The target is a probable chorismate pyruvate-lyase, a family of enzymes that release pyruvate from chorismate. The site is a largely hydrophobic face of its sheet, bordered by helices, loops and several arginines.

Target sequence: MTRAVREAARRWQRAPGSLTQRLFAWGGEVRVQRLVQAVQPLLPGEAADLGVAPGTRCLVREVVLRVGDAPVVWARSVAPASSLQGPWKALAGLGQRPLAALLFVDPRVSRTPLAAHWHGRGSVWHHRADEAWRAAAGQPWPANVVAARSSVFTRGGVPLRVFEAFVPGISGPLMR

Starting 64-residue minibinder: MTFDEQLRELREGELRIRTPAGEIRVRPKGEDLPAKIRPSPNFTPEDLLDILQFLIILFFFASN

Co-folded model of the target and the binder:
């Protein structure tokens, strides 16, 4: 990761409230649009993050989040398929941020620190972002770099990896 | 409210969560998960990102 790419991503993360401004302009409306829900092969790095063997069957869900009518986030969530057969008796959020803890009330959930990602053209991750954005927005990912964050939530030993890619100019804080 | 209770309320028609950052209302509509955020005066971009992440996770478990 070059210094110039890292600095550009930080500028995108610090862009003054453009996502929040869009939210206010559209009356607080957010929509989660489903793109993928299937057992599929994992992408590079996912198996290691989940702590599973390569080739482990995993449920993959991909969505695009819209603020008003604008798509702003491509998210990919993966979990081992076998772990989804157990009971979902209790899930409490325990993040490193106070709001996340308030949204999830279950002391048995942990989350890894947010990891930052910058995927250039030619990478598998950029190709998948292009596919997702074409499906949701009619065009490929609108930048040469996919700026993203990920973390792994664990509930009773069951991992869920969440990856979020932000359209340029509205990247969230990755440094907290 | 536990996450399992949140999923149940969503499946029954509407989930409503009040937090210091504001109120979140979620109503499923077909295969989409529309949500409405009524932010508090102290709402930050980081609060929005936390809410978006919550919606991603909620959708993951609310979908069959």
């Amino acid at each position: 990761m070059t210094r110039a790419v890292r600095e550009a991503a930080r500028r995108w993360q610090r862009a003054p409230g453009s996502l929040t401004q869009r939210l206010f302009a559209w009356g607080g409306e957010v929509r989660v649009q489903r793109l993928v829900q299937a057992v599929q092969p994992l992408l590079p790095g996912e198996a290691a993050d989940l702590g599973v063997a390569p080739g482990t069957r995993c449920l993959v869900r991909e969505v695009v989040l819209r603020v008003g009518d604008a798509p702003v986030v491509w998210a990919r969530s993966v979990a081992p398929a076998s772990s989804l057969q157990g009971p979902w008796k209790a899930l409490a959020g325990l993040g490193q941020r106070p709001l996340a803890a308030l949204l999830f009330v279950d002391p048995r959930v942990s989350r890894t620190p947010l990891a930052a990602h910058w995927h250039g053209r030619g990478s598998v991750w950029h190709h998948r972002a292009d596919e997702a954005w074409r499906a949701a927005a009619g065009q490929p990912w609108p930048a040469n770099v996919v700026a993203a964050r990920s973390s792994v939530f664990t509930r009773g030993g069951v991992p869920l990896r969440v990856f979020e890619a932000f359209v340029p100019g509205i990247s969230g804080p990755l440094m907290r | 409210m536990t996450f399992d209770e949140q999923l149940r309320e969503l499946r029954e028609g509407e989930l409503r969560i009040r937090t210091p950052a504001g109120e979140i209302r979620v109503r499923p509509k077909g295969e989409d998960l529309p949500a409405k955020i009524r932010p508090s005066p102290n709402f930050t971009p980081e609060d929005l990102l936390d809410i978006l992440q919550f919606l991603i996770i909620l959708f993951f478990f609310a979908s069959n």

The binder began with its second helix against this face and its third strand paired with the target's backbone around Val30. Every structure and effect here came from a computational model, and none was confirmed by experiment. Each variant was compared with its parent, the best design so far.

## Variant 1

With I57L and F60Q, the design was predicted to bind more weakly. Binder Phe60 had filled a pocket formed by target Leu59, Arg61, Ser77, Ala79, Leu84 and Leu160. Glutamine hydrogen-bonded to Arg61 but left most of that pocket, while Leu57 lost target Leu160 and Val162. Thinner hydrophobic packing probably explained the decline, and the parent stayed.

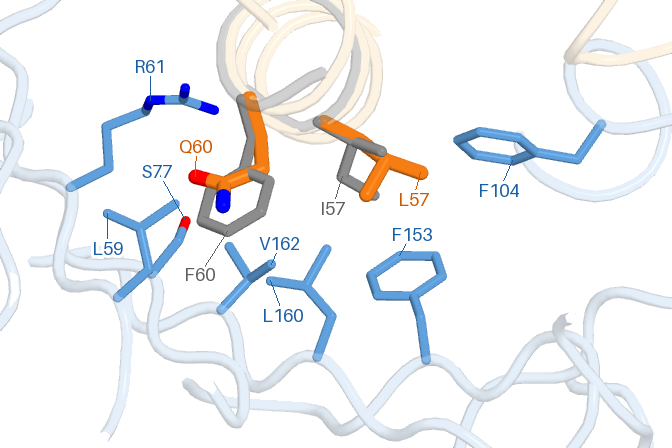
F60Q and I57L near target Arg61, Phe153 and Leu160, with old side chains gray, new ones orange and target residues blue. Only one of the repeated predictions is pictured each time, with dashes for its possible hydrogen bonds; the description keeps to bonds found in a majority of the models.

## Variant 2

A21Q, I57H and F60D made binding far less likely, by the model. No reliable placement emerged. Binder Ala21 had no consistent contact, so the likelier cause was putting polar histidine and charged aspartate into hydrophobic sites, where shedding water is costly.

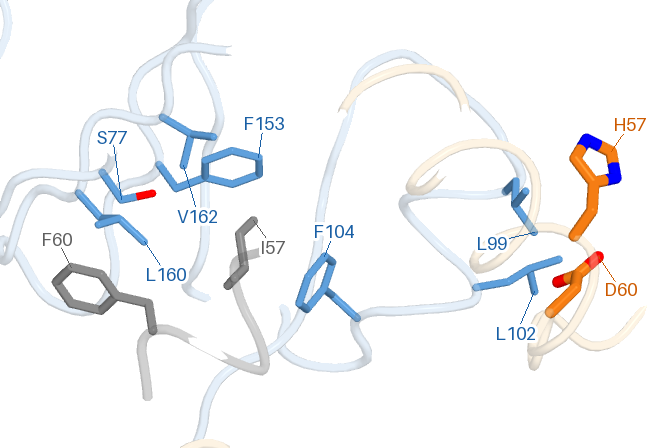
F60D and I57H laid onto the earlier design's pose, near target Phe104, Phe153 and Leu160.

## Variant 3

I56F with I57W was expected to give a much weaker binder. The model could not settle on a complex. Both isoleucines had sat against the target's sheet, Ile56 on Leu65 and Ala75, and I suspect there was too little room for one or both rings.

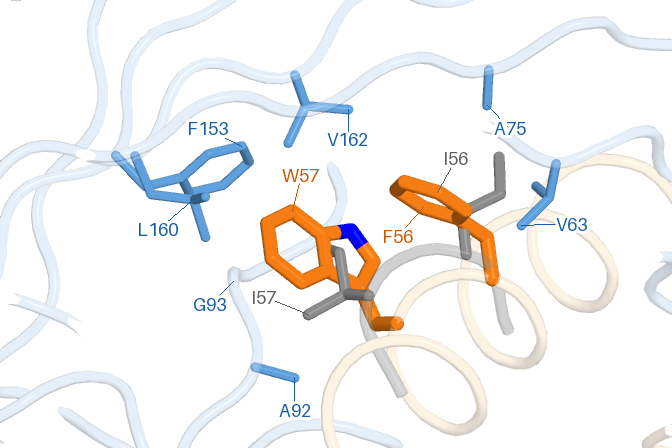
I56F and I57W near target Ala75, Phe153 and Val162.

## Variant 4

After Q6L, R38V and F59E, predicted affinity increased. Binder Phe59 had lain against target Val32, Arg34 and Val63. Glutamate kept the Val32 contact and formed a salt bridge with target Arg61, plausibly suiting this basic rim better. The other edits made no lasting contacts, though their share could not be separated. This became the parent.

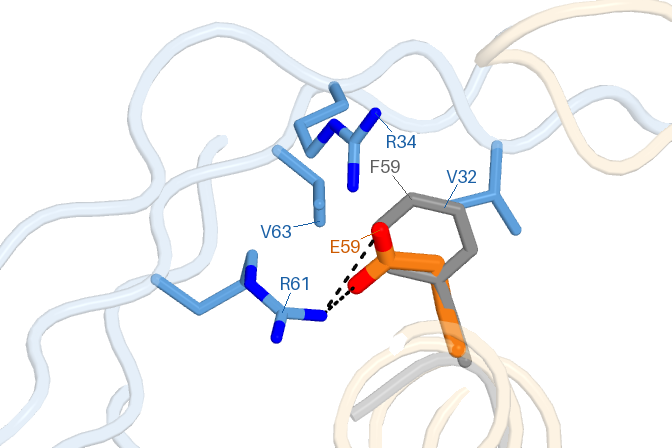
F59E near target Val32, Arg34, Arg61 and Val63.

## Variant 5

I24L and P34R yielded a design predicted to bind more tightly, and both were carried forward. Binder Leu24 had no persistent contact. The new arginine lay against target Arg31 despite their like charges, and binder Asp32 gained a hydrogen bond to the backbone of target Arg34. Removing proline may have let the strand settle more closely.

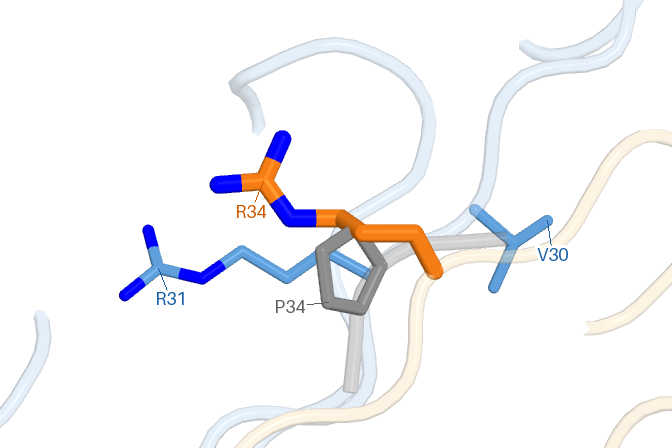
P34R beside target Val30 and Arg31.

## Variant 6

E31G, A35V and L52I left predicted affinity about the same, so the parent stood. Binder Glu31 had only grazed the target. Binder Val35 added packing on target Val30, whereas Ile52 lost that contact and kept Leu65, perhaps an even trade.

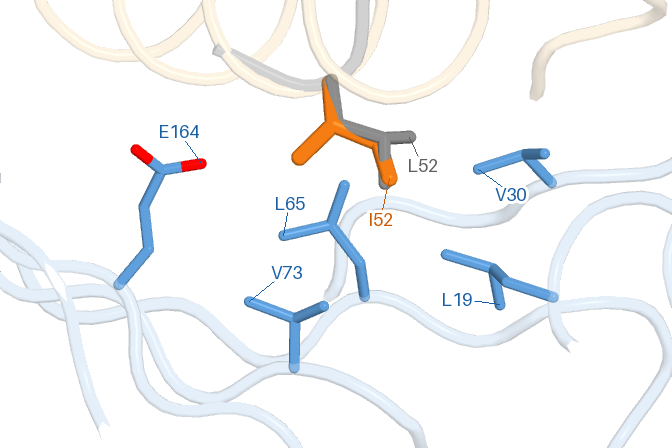
L52I among target Leu19, Val30 and Leu65.

## Variant 7

The variant carrying T2Y, L48W and L55Q was predicted to bind far worse. It found no dependable pose. Binder Leu48 had nestled against target Leu19, Thr20 and Leu23, and Leu55 had covered Val30 and Val32. Tryptophan may have crowded the first patch, and glutamine may have been too polar for the second.

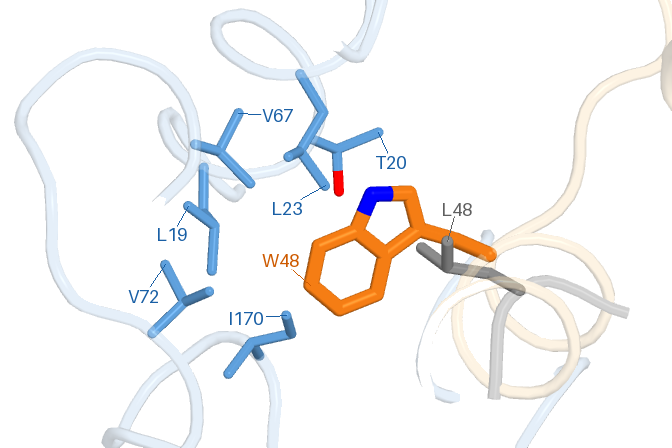
L48W near target Leu19, Thr20 and Leu23.

## Variant 8

F3M, I37F and E46K made binding neither more nor less likely, by the model, and were not kept. Binder Met3 picked up target Lys89 and Leu91, and Lys46 only brushed Ala100. Phe37 lost target Leu23 but retained its backbone bond to Gly28. The added contacts brought no net benefit.

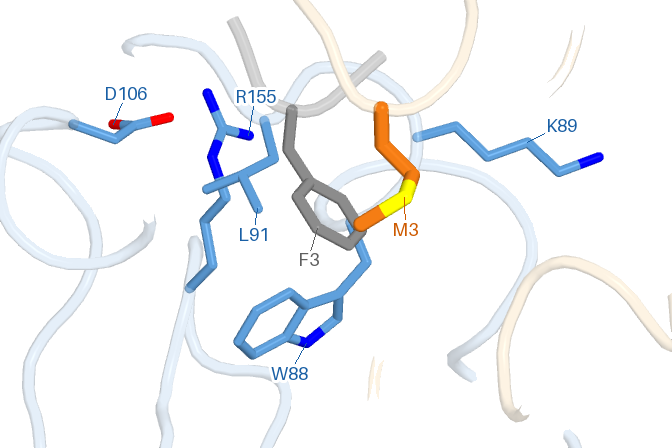
F3M near target Trp88, Lys89 and Leu91.

## Variant 9

With I37R, L48I and F61Y, predicted affinity decreased sharply. Binder Arg37 lost both target Leu23 and the backbone bond to Gly28, reaching Phe24 and Trp26 instead. Ile48 lost target Leu19 and Thr20, while Tyr61 kept phenylalanine's contacts. Disruption at the strand's end and the neighbouring helical patch seemed the likeliest cause.

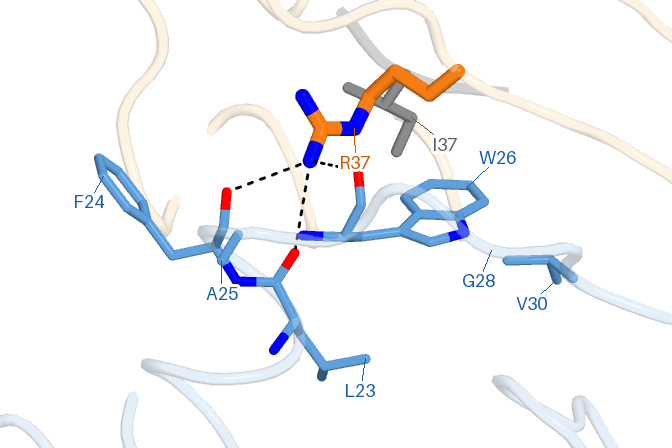
I37R near target Leu23, Phe24, Trp26 and Gly28.

## Variant 10

L6Q, D47T and F61Y were together expected to make a stronger binder. The restored Gln6 hydrogen-bonded to the backbone of target Leu103, and nearby binder Phe3 and Asp4 gained Arg155 and Arg108, respectively. Thr47 gave up aspartate's contact with target Leu99, and Tyr61 stayed on Trp88 and Leu160. Better seating of the first helix may have helped, though no edit was isolated. This became the parent.

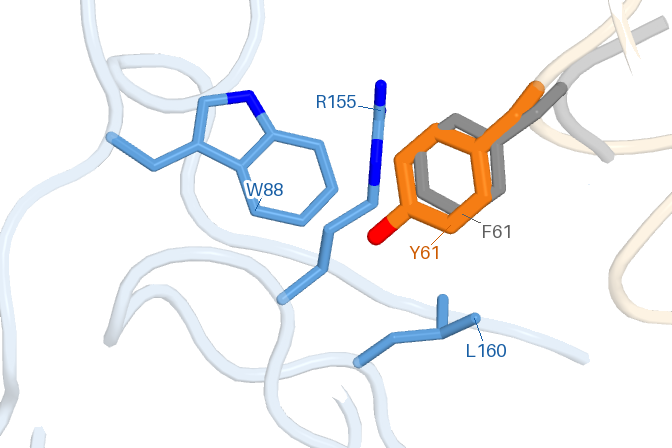
F61Y near target Trp88, Arg155 and Leu160.

## Variant 11

Q53T and N64Q were predicted to bind about as well as the parent, which was retained. Binder Gln53 had hydrogen-bonded to target Arg111 and Glu164. Threonine kept Glu164 and substituted Arg149, apparently still satisfying this polar spot. Gln64 let go of target Leu84.

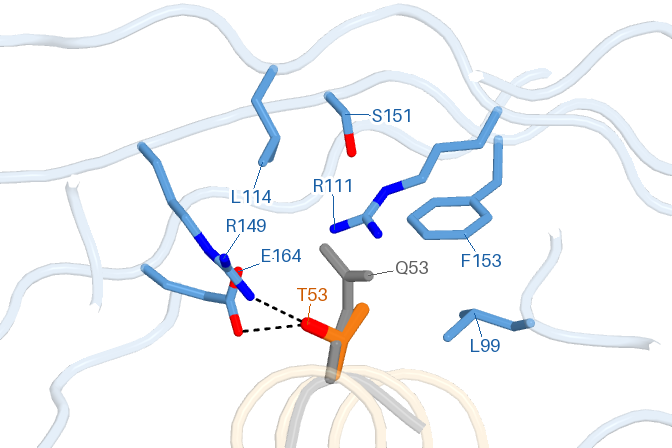
Q53T near target Arg111, Arg149, Phe153 and Glu164.

## Variant 12

I17L, K29E and K36I produced no clear change in predicted affinity and were dropped. Binder Leu17 loosened on target Leu103, and Glu29 scarcely reached Arg31. Ile36 exchanged lysine's hydrogen bond to target Gly27 for packing on the target's Glu29, which also formed a salt bridge with binder Arg34. Gains and losses may have cancelled.

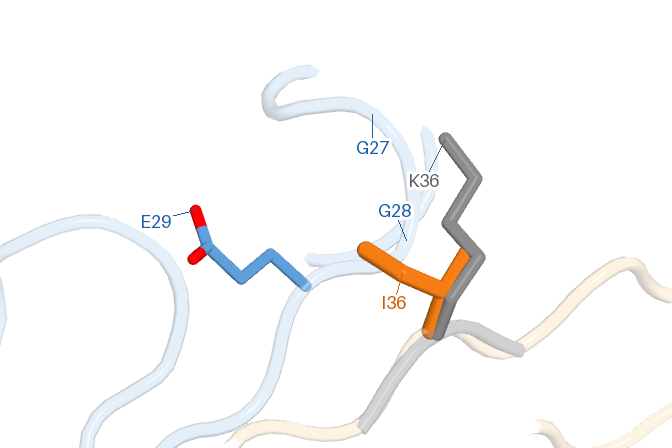
K36I beside target Gly27, Gly28 and Glu29.

## Variant 13

Combining E31D, K36I and E59S gave a binder expected to be as strong as the parent, which stayed. Binder Ser59 lost the salt bridges to target Arg34 and Arg61 but hydrogen-bonded to Arg61. Binder Asp31 now bridged to target Arg34, possibly compensating. Ile36 made only glancing contact.

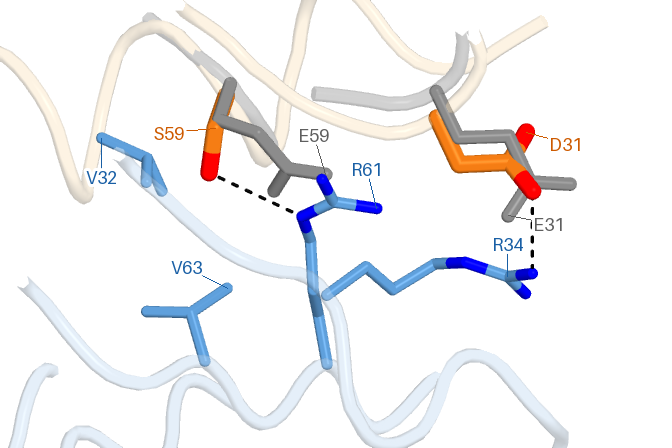
E59S and E31D near target Val32, Arg34 and Arg61.

## Variant 14

L49Q, F54H and F60Y left the modelled likelihood of binding essentially unchanged, and none was adopted. Binder Gln49 kept target Phe166 and added a bond to the Ser171 backbone. His54 still lay on target Leu103 and Phe104, and Tyr60 held Leu59, Arg61 and Leu160 while losing Ser77 and Ala79. Keeping rings at both positions probably preserved enough packing.

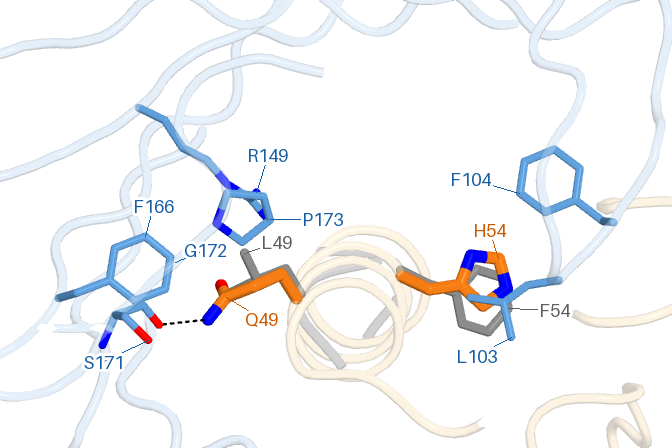
L49Q and F54H near target Leu103, Phe104, Phe166 and Ser171.

## Variant 15

With T19S and E31D, predicted affinity held level, as did the choice of parent. Binder Ser19 kept threonine's contact with target Leu102. Asp31 again formed a salt bridge with target Arg34, but binder Asp4 lost its bridge to Arg108.

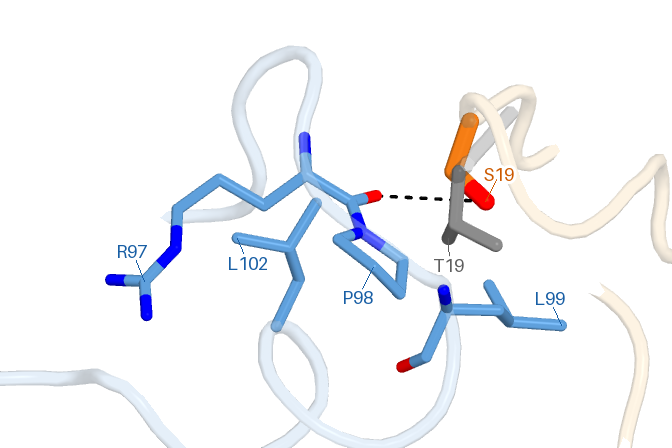
T19S near target Leu99 and Leu102.

## Variant 16

I17K, E46A and I56R were predicted to weaken binding greatly. The model offered no trustworthy arrangement. Binder Ile56 had been enclosed by target Leu65, Ala75, Val162 and Glu164, and burying a long, charged arginine there was probably costly even with that glutamate nearby. Lys17 also replaced a hydrophobic partner of target Leu103, while Glu46 had no regular contact.

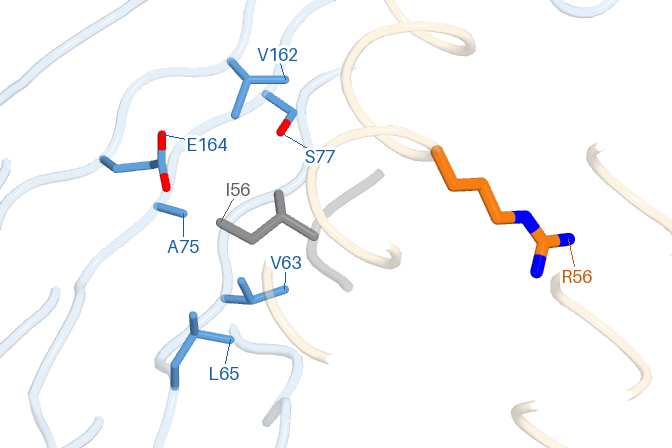
I56R laid onto the earlier design's pose, near target Leu65, Ala75, Val162 and Glu164.

## Variant 17

F43I, E46H and F54Q gave a design predicted to bind worse. Binder Gln54 lost target Phe104, which both phenylalanine and histidine had reached, suggesting that a ring mattered there. Ile43 also shifted from target Thr20 to Phe24 and could have shared the blame. His46 only skimmed target Leu174.

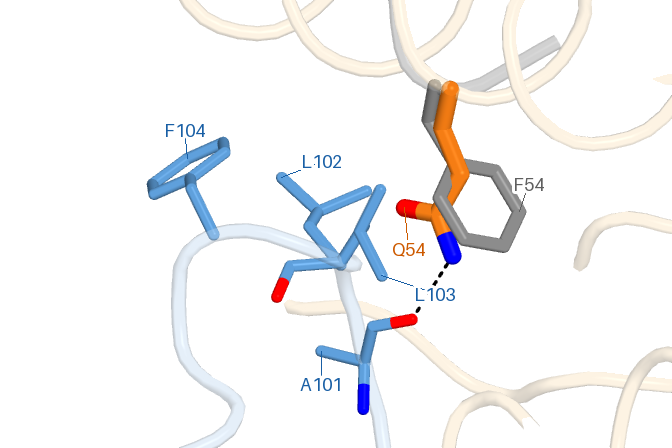
F54Q near target Leu102, Leu103 and Phe104.

## Variant 18

M1K and I37M neither raised nor lowered predicted affinity appreciably, and the parent remained. Binder Lys1 made no stable contact. Like phenylalanine before it, Met37 lost target Leu23 but kept the Gly28 backbone bond, so that side-chain contact appeared dispensable.

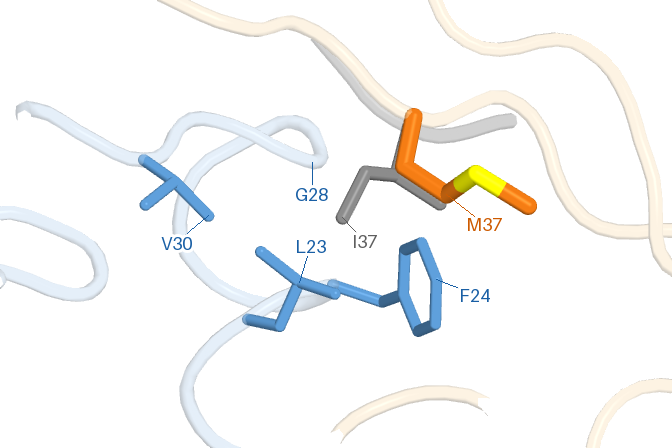
I37M near target Leu23 and Gly28.

## Variant 19

M1V, A35M and I37T were expected to make a far weaker binder. Yet the strand pairing survived, with binder Met35 on target Val30 and Thr37 on Phe24 and Gly28. Val1 stayed clear of the target, and binder Phe3 lost Phe104, Asp106 and Arg155. Threonine may have been too small or polar, but the contacts did not fully explain so large a drop.

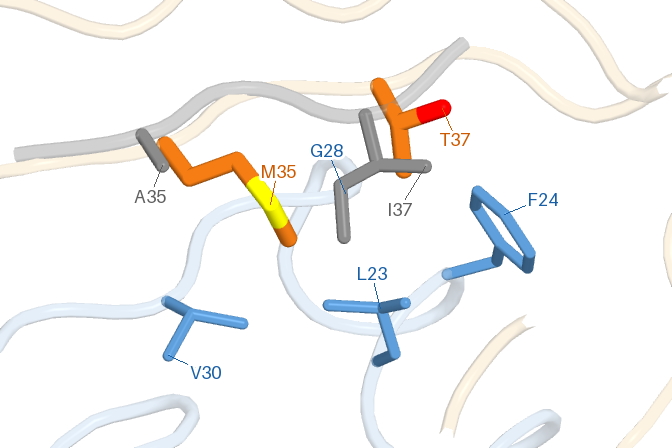
I37T and A35M near target Phe24, Gly28 and Val30.

## What the predictions favor

Variant 10 was the best overall, predicted to bind far better than the start and with a confidently modelled interface. It carried I24L, P34R, R38V, D47T, F59E and F61Y, with position 6 back at glutamine.

Final sequence: MTFDEQLRELREGELRIRTPAGELRVRPKGEDLRAKIVPSPNFTPETLLDILQFLIILEFYASN

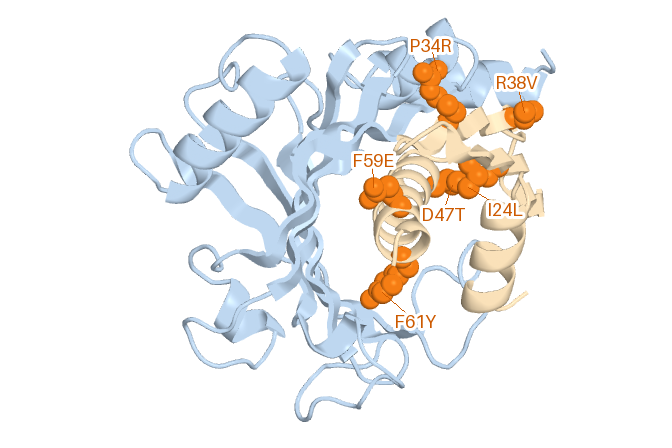
The final complex, with the target pale blue, the binder pale orange and side chains that differ from the start as orange spheres.

The predictions favored a closely fitted hydrophobic face on the binder's second helix: leucine at 48 and 55, leucine or isoleucine at 52, and isoleucine at 56 and 57. They favored rings at binder 54, 60 and 61, facing target Phe104, Leu59 and Trp88, respectively. Binder 53 suited a hydrogen-bonding partner for target Glu164, and 59 suited glutamate, or serine alongside Asp31, toward target Arg34 and Arg61.

The binder's third strand fared best paired with target Gly28, Val30 and Val32, with a sizeable hydrophobic residue at 37. Because edits always came in groups, the cautions are inferences: avoid larger rings at 48, 56 and 57, charge at 37, 56 and 60, and glutamine at 54, 55 and 60.